Editing a nanobody against a putative bacterial restriction endonuclease domain

An arginine on a β-strand is the landmark of this site, with an isoleucine and a phenylalanine just along the chain. The target is a bacterial protein containing a putative restriction endonuclease domain, and the binder is a nanobody of 119 residues. Nothing here is measured in the laboratory: every structure and every effect on binding is a computed prediction.

Target sequence: MEEKLLKPPLVVFEVISPSTREKDEKLKKEIYEREGISYLVLVYPDLKKAKIYRLTDNGYRKIFDAVKDKFAFELQGCAVELDFSQVWV

Starting nanobody: QVQLVESGGGLVQPGGSLRLSCAASGSTSGISVMGWYRQAPGEQRESVASMEDVGIAYYADSVKGRFTISRDNAKNTVALQMNSLKPEDTAVYYCHAFETRDNDEDDYWGQGTQVTVSS

Structure prediction before any mutation:
Amino acid sequence: MEEKLLKPPLVVFEVISPSTREKDEKLKKEIYEREGISYLVLVYPDLKKAKIYRLTDNGYRKIFDAVKDKFAFELQGCAVELDFSQVWV
Amino acid sequence: QVQLVESGGGLVQPGGSLRLSCAASGSTSGISVMGWYRQAPGEQRESVASMEDVGIAYYADSVKGRFTISRDNAKNTVALQMNSLKPEDTAVYYCHAFETRDNDEDDYWGQGTQVTVSS
């Protein structure tokens, strides 16, 4: 029934709606904290900005504001890089 | 409330070194990330290096291997050792900190310190 392939991903991207922004941000953080997702990326298309959070023992902590920057996610000893300048085109 | 004070900027020849320092004061217990951004004339401000209180560091590709960030949590200071400086590193360097408390997220900026790399 339950297999390791059902484990949550290490990075999650969530698009945030302008009309319900504050509520969505709080809810999404709570859900993914509970699921143990290592990185949460909140994406704001209207602002062409992303907020990057890393999960700690005390919950998510904001670690980066990405506009056109490159950011490397540290995933189990492997780095995966995302170039945010190519996200907004 | 957090205040950030930078020091260590200046004029240096290509290939030289500088060390930037930044001290945080005020209500500093919630500071999770300290780091450095820079802005050259006519450019957007960009991240250079940052470090979490747990020692995880992040570097821009353009500075990897040349710059080293270090942090002293007890003194709430962050330093940037800049080696092998290039004219392209000329910019105003800003200390930056993220603060995370319960449901609040704030960030703070220093006033900036000029770094000029010119022969």

Numbering runs sequentially along each chain and follows no antibody scheme. The arginine is target R61, and its neighbours are I63 and F64. All edits are in the binder, and each design is made from the best design so far and compared with it.

1. Does predicted binding drop with E52S? Yes, it drops sharply. In the starting design, binder E52 in CDR2 forms a salt bridge with target R54 and rests against target I63. With serine, no reliable placement of the nanobody emerges. Serine has neither the charge nor the reach of glutamate, so it probably gives up both contacts and offers nothing in return. The starting design stays.

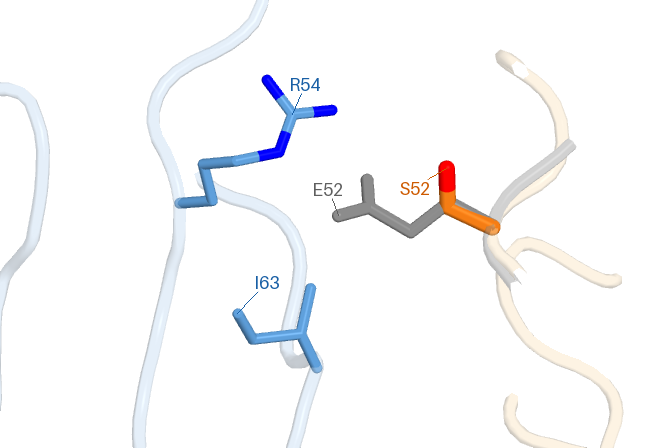
E52S, laid onto the earlier design's pose, near target R54 and I63, with the old side chain gray, the new one orange and target residues blue. The close-ups each come from a single predicted structure, whose polar contacts are dashed; only those that persist from model to model count as bonds in the text.

2. How would E52L change the interaction with the target? It is predicted to strengthen it. Leucine gives up the salt bridge with target R54 and lies against target R61, whose long hydrocarbon stem can serve as a nonpolar surface. Binder D53 loses its salt bridge with that arginine, while binder S32 gains a hydrogen bond to it. Framework residues Q44 and E46 also meet target V67 and K68. Nonpolar bulk seems worth more here than the charge pair, and E52L is carried forward.

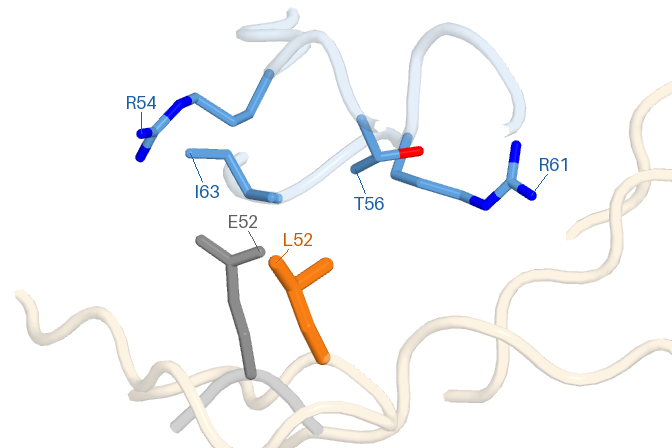
E52L with target R54, T56, R61 and I63.

3. What is T100Y/D107E likely to do to binding? Likely enhance it. In CDR3, binder T100 only grazes target Y60 and R61, whereas tyrosine settles against R61, a natural partner for an aromatic ring. Binder E107 keeps the salt bridge that aspartate makes with target K62, though it sits near the like charge of target D65. The edits arrive together, so neither can take the credit alone. Both are carried forward.

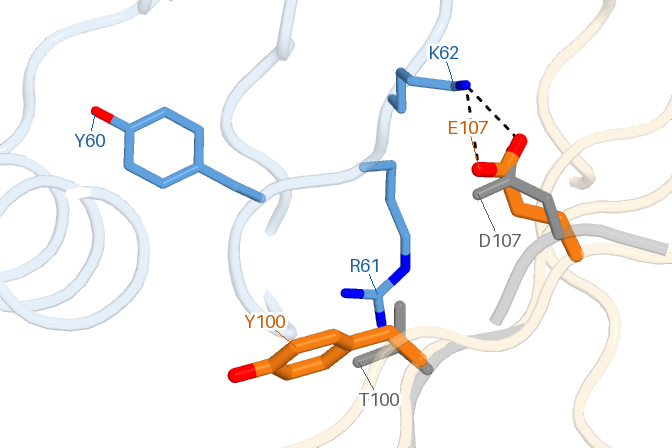
T100Y/D107E with target Y60, R61 and K62.

4. Is Y58I/D104Y predicted to be affinity-enhancing, affinity-reducing or neutral? Strongly affinity-reducing. Binder Y58 in CDR2 covers target I63 and F71, while D104 in CDR3 hardly reaches target K26. The variant yields no trustworthy complex. Losing a broad ring from a hydrophobic patch is a plausible cause, but the new tyrosine in CDR3 could also contribute.

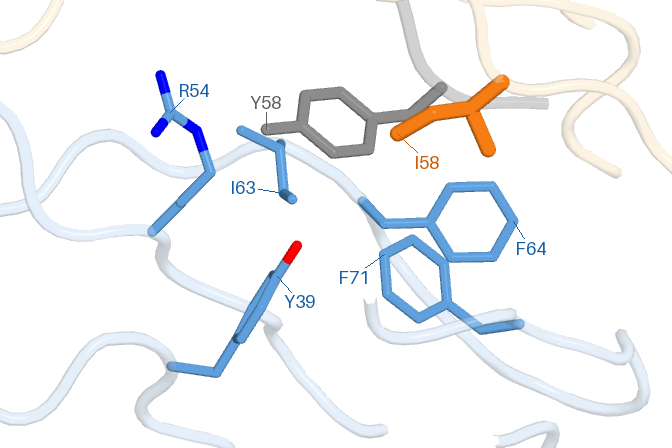
Y58I with target Y39, R54, I63, F64 and F71.

5. What, in short, is the predicted consequence of N103Y? Binding is essentially unaltered. Binder N103 in CDR3 just brushes target K26, and tyrosine extends along the helix to touch K26, E30 and E33. These charged residues are probably well solvated, so covering them may cost about as much as it earns. The edit is not kept.

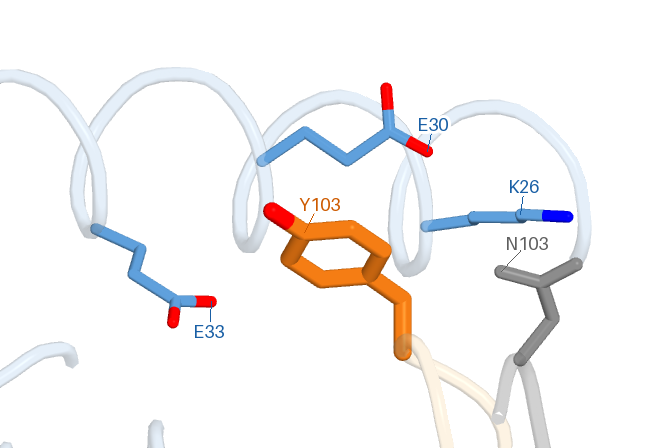
N103Y with target K26, E30 and E33.

6. Would L52K improve, impair or maintain binding? It likely impairs it severely. In the best design so far, binder L52 nestles against target R61 and I63. With lysine, the nanobody finds no convincing position. A positive charge near target R54 and R61 would be repelled, which fits a position that accepts glutamate and does better with leucine.

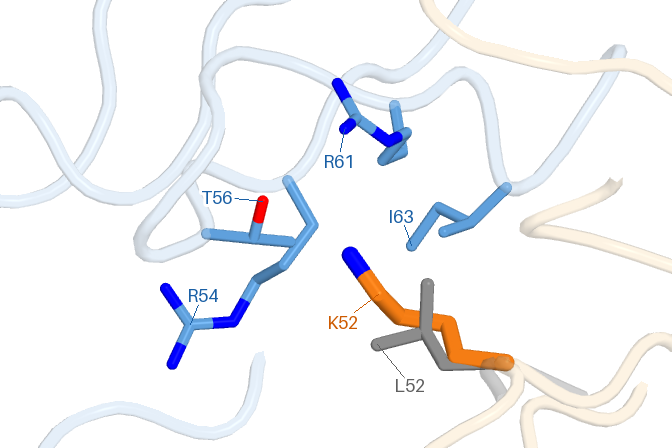
L52K, laid onto the earlier design's pose, with target R54, T56, R61 and I63.

7. Does predicted binding fall with Y58W? Yes, steeply. The binder's tyrosine lies across target I63 and F71, and with tryptophan the modelled complex becomes too uncertain to read. Being aromatic is evidently not enough. The larger double ring may not fit the space, and it lacks tyrosine's hydroxyl.

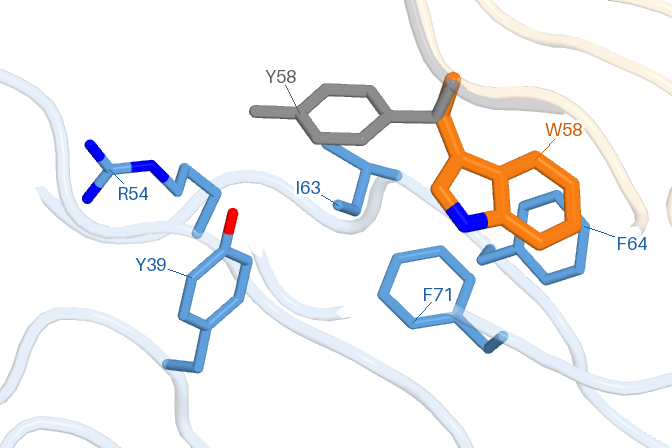
Y58W, laid onto the earlier design's pose, with target Y39, R54, I63, F64 and F71.

8. How would Y58V change the interaction? It is expected to weaken it greatly. Valine still touches target I63 and F71, but the binder's framework loses contacts: E46 leaves target V67, and S47 loses both its packing and its backbone hydrogen bond with target D65. Since smaller and larger replacements both fare badly, tyrosine's particular shape may help seat the whole face of the nanobody.

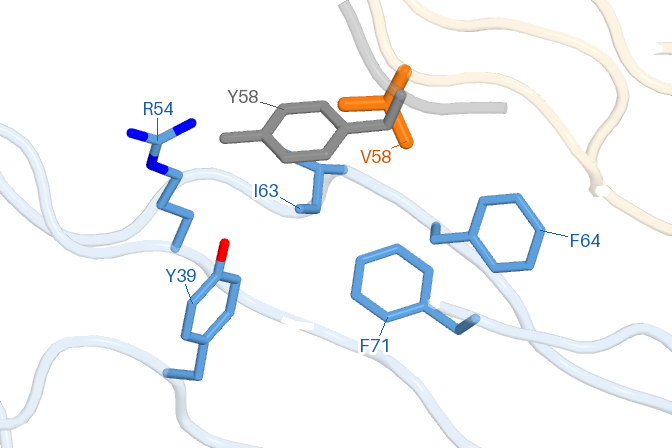
Y58V with target Y39, R54, I63, F64 and F71.

9. What is V33Q/N103E likely to do to binding? Likely diminish it a great deal. Binder V33 in CDR1 leans on target R61, while N103 has only a glancing contact with target K26. No dependable complex results. Glutamine replaces a compact nonpolar contact with a longer polar group, and glutamate adds a negative charge near target E30, so either could be responsible.

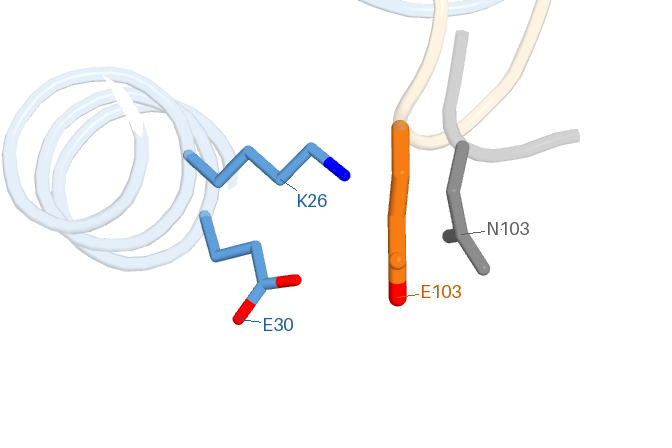
N103E, laid onto the earlier design's pose, with target K26 and E30.

10. Should Y58N/Y100F be classed as affinity-enhancing, affinity-reducing or neutral? Affinity-reducing, by a wide predicted margin. Beforehand, binder Y58 rests on target I63 and F71, and binder Y100 on target R61. Afterwards, the binding position is unresolved. Phenylalanine keeps a ring, whereas asparagine puts a small polar group over a hydrophobic patch. That makes Y58N the likelier cause, though the pair does not separate them.

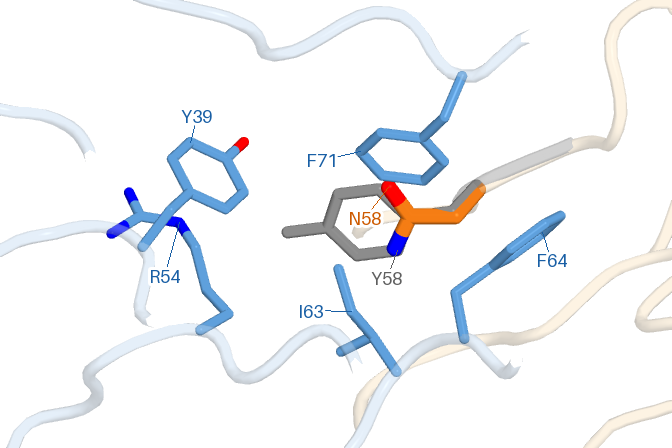
Y58N, laid onto the earlier design's pose, with target Y39, R54, I63, F64 and F71.

11. What does Y58S/N103T mean for predicted binding? It is greatly reduced. The edits replace the binder's ring over target I63 and F71 and its faint contact with target K26, and no credible complex remains. Serine could cover little of the hydrophobic patch. The result agrees with the other replacements of Y58, although a contribution from threonine cannot be excluded.

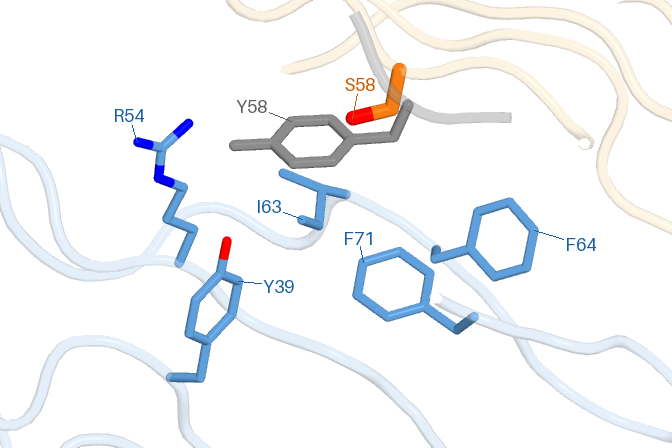
Y58S with target Y39, R54, I63, F64 and F71.

12. Is V33L expected to improve, impair or maintain binding? It likely impairs it heavily. Binder V33 contacts target R61, whereas leucine contacts target I63 instead, and binder E46 gains a salt bridge with target K68. These contacts do not explain so large a loss. One possibility is that only a compact side chain fits here, which would also agree with the glutamine variant.

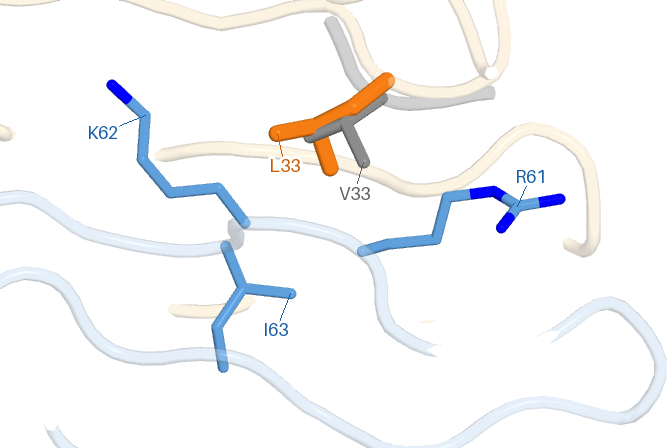
V33L with target R61, K62 and I63.

13. Does predicted binding drop with S32I? Yes, by a lot. Binder S32 in CDR1 both touches target R61 and hydrogen-bonds to it. Isoleucine keeps the touch but cannot make the bond. This position seems to need a polar partner for the arginine's charged tip, in contrast to binder position 52, where a nonpolar side chain suits the same arginine.

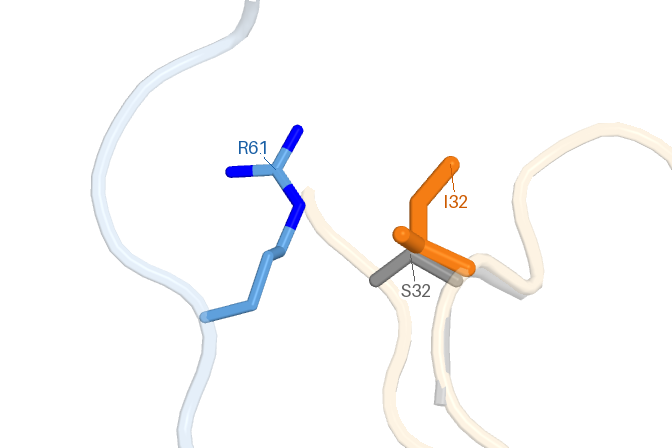
S32I with target R61.

14. How would Y100L change the interaction? It likely would make little difference. Binder Y100 lies on target R61, while leucine shifts to target G59, and binder Y58 picks up a contact with target F64. An aromatic ring thus appears dispensable at position 100, perhaps because another bulky side chain can find nearby surface. Tyrosine stays in the best design so far.

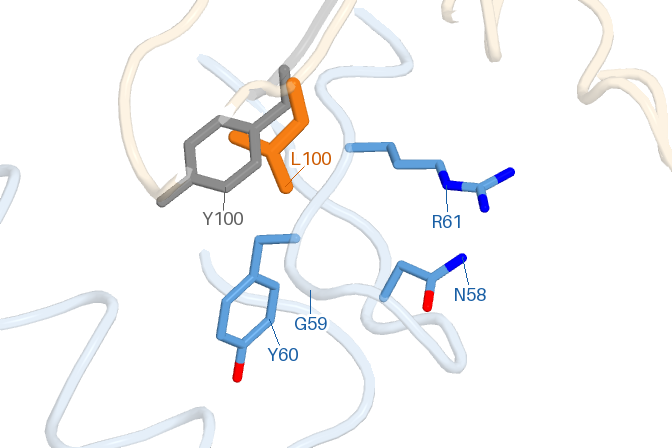
Y100L with target N58, G59, Y60 and R61.

15. What is V33R/S50D likely to do to binding? Likely diminish it drastically. Binder V33 sits against target R61, and binder S50 in CDR2 hydrogen-bonds to the backbone of target I63. The variant has no well-defined placement. One edit would set arginine against arginine, and the other might bury a negative charge beside the target's backbone. Their effects cannot be told apart.

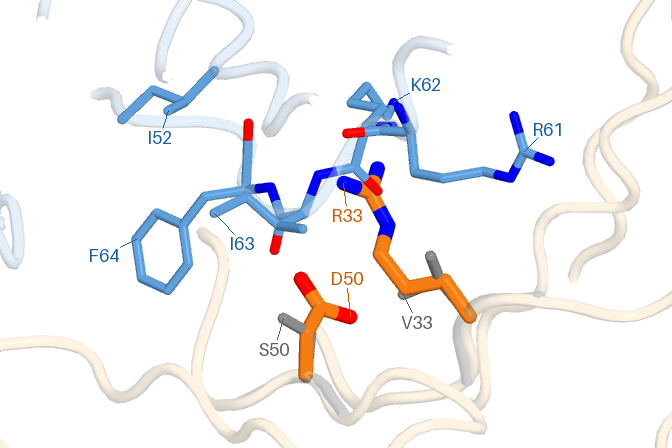
V33R/S50D, laid onto the earlier design's pose, with target I52, R61, K62, I63 and F64.

16. Is S50Y/Y59G affinity-enhancing, affinity-reducing or neutral in the model? Severely affinity-reducing. Binder S50 supplies the hydrogen bond to the backbone of target I63, and binder Y59, also in CDR2, scarcely meets target F64. With both changed, no reliable complex appears. Tyrosine may be too big for the serine's place, while glycine may loosen the nanobody's own structure.

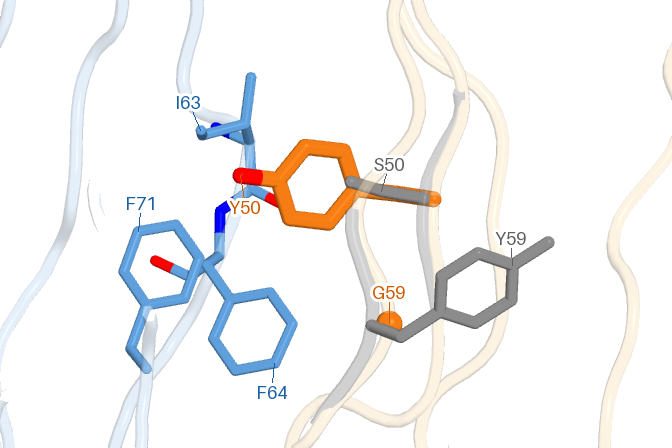
S50Y/Y59G, laid onto the earlier design's pose, with target I63, F64 and F71.

17. What is the predicted consequence of S50V? Reduced binding. Valine touches target I63 but has no hydroxyl to bond with its backbone. Binder S47 also loses its packing on target D65, and binder L52 its contact with target R61. Easing the like-charge approach of binder E107 to target D65 does not compensate. The lost bond, the added bulk or both may be responsible.

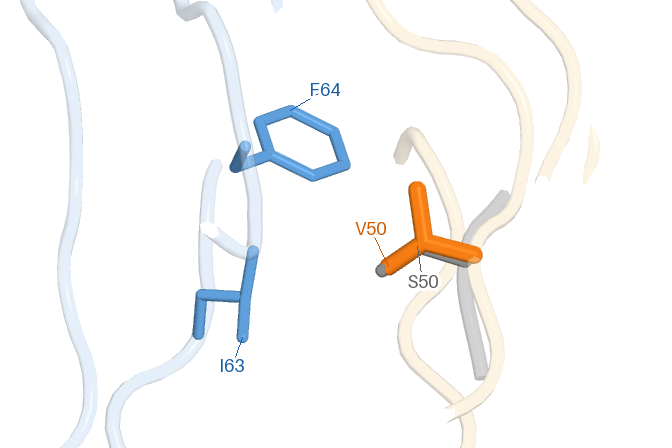
S50V with target I63 and F64.

18. Would S32D improve, impair or maintain binding? It likely improves it. Aspartate stays against target R61 and turns serine's hydrogen bond into a salt bridge. Elsewhere, binder E46 pairs with target K68 and binder Y58 reaches target F64. Together with the isoleucine result, this suggests that position 32 is best used to complement the arginine's charge. S32D is carried forward.

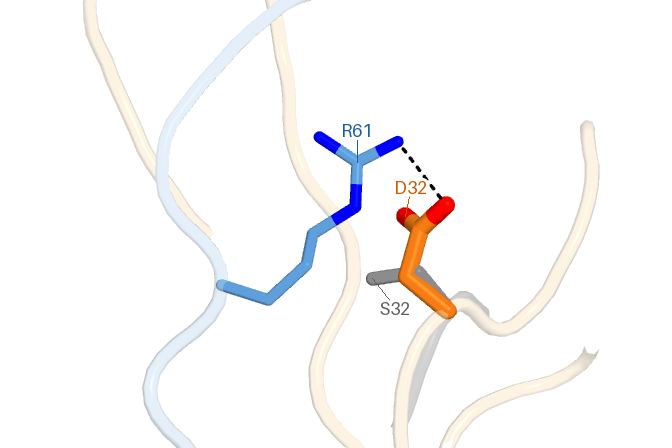
S32D with target R61.

19. Does predicted binding fall with S50T? Yes, it falls. Threonine keeps serine's hydrogen bond to the backbone of target I63 and adds a packing contact with that residue, while binder E107 no longer sits close to target D65. These changes look harmless and do not explain the loss. Threonine and valine both branch next to the backbone, so there may simply be too little room. Serine stays.

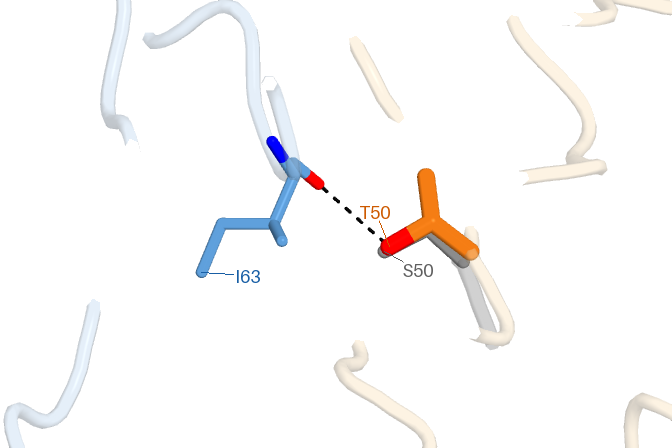
S50T with target I63.

The best design overall is S32D/E52L/T100Y/D107E. It is predicted to bind far better than the starting nanobody, although its modelled interface is only moderately certain.

Final nanobody: QVQLVESGGGLVQPGGSLRLSCAASGSTSGIDVMGWYRQAPGEQRESVASMLDVGIAYYADSVKGRFTISRDNAKNTVALQMNSLKPEDTAVYYCHAFEYRDNDEDEYWGQGTQVTVSS

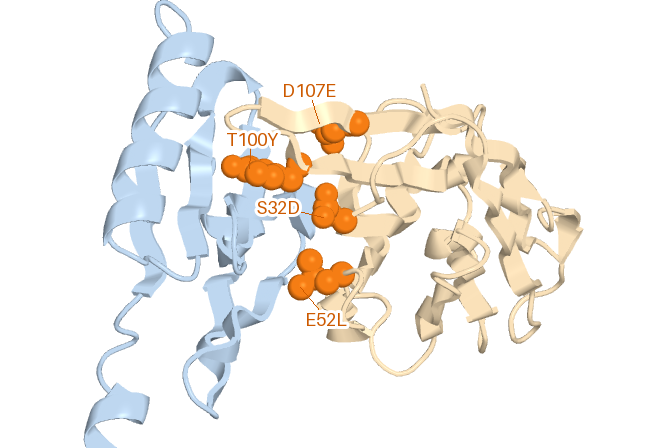
The whole final complex, with the target pale blue, the binder pale orange and the side chains that differ from the start as orange spheres.

What does this target want from a binder? The predictions favor surrounding target R61 with complementary side chains: a negative charge at binder position 32, a compact valine at 33 and leucine at 52. Binder F98 and Y100 also lie against the arginine, though leucine serves about as well at 100.

Beside this cluster, they favor tyrosine at binder position 58, which in the final model covers target I63, F64 and F71 and hydrogen-bonds to target R54. Binder position 50 does best with serine, small enough to sit beside the backbone of target I63 and bond to it.

Other modelled contacts are not tested individually. Binder E105 and E107 pair with target K29 and K62, and binder E43 and E46 with target K68. Framework residues Y37 and S47 hydrogen-bond to target D65, and binder residues 60 to 62 meet target D69 and K70.

The predictions argue against replacing binder Y58, enlarging V33 or S50, putting a hydrophobic side chain at 32, or placing a very small or positive one at 52. Extra contact with the target's charged helix from binder position 103 brings no clear predicted gain. They favor a close match of size and charge along the target strand from R61 to F64.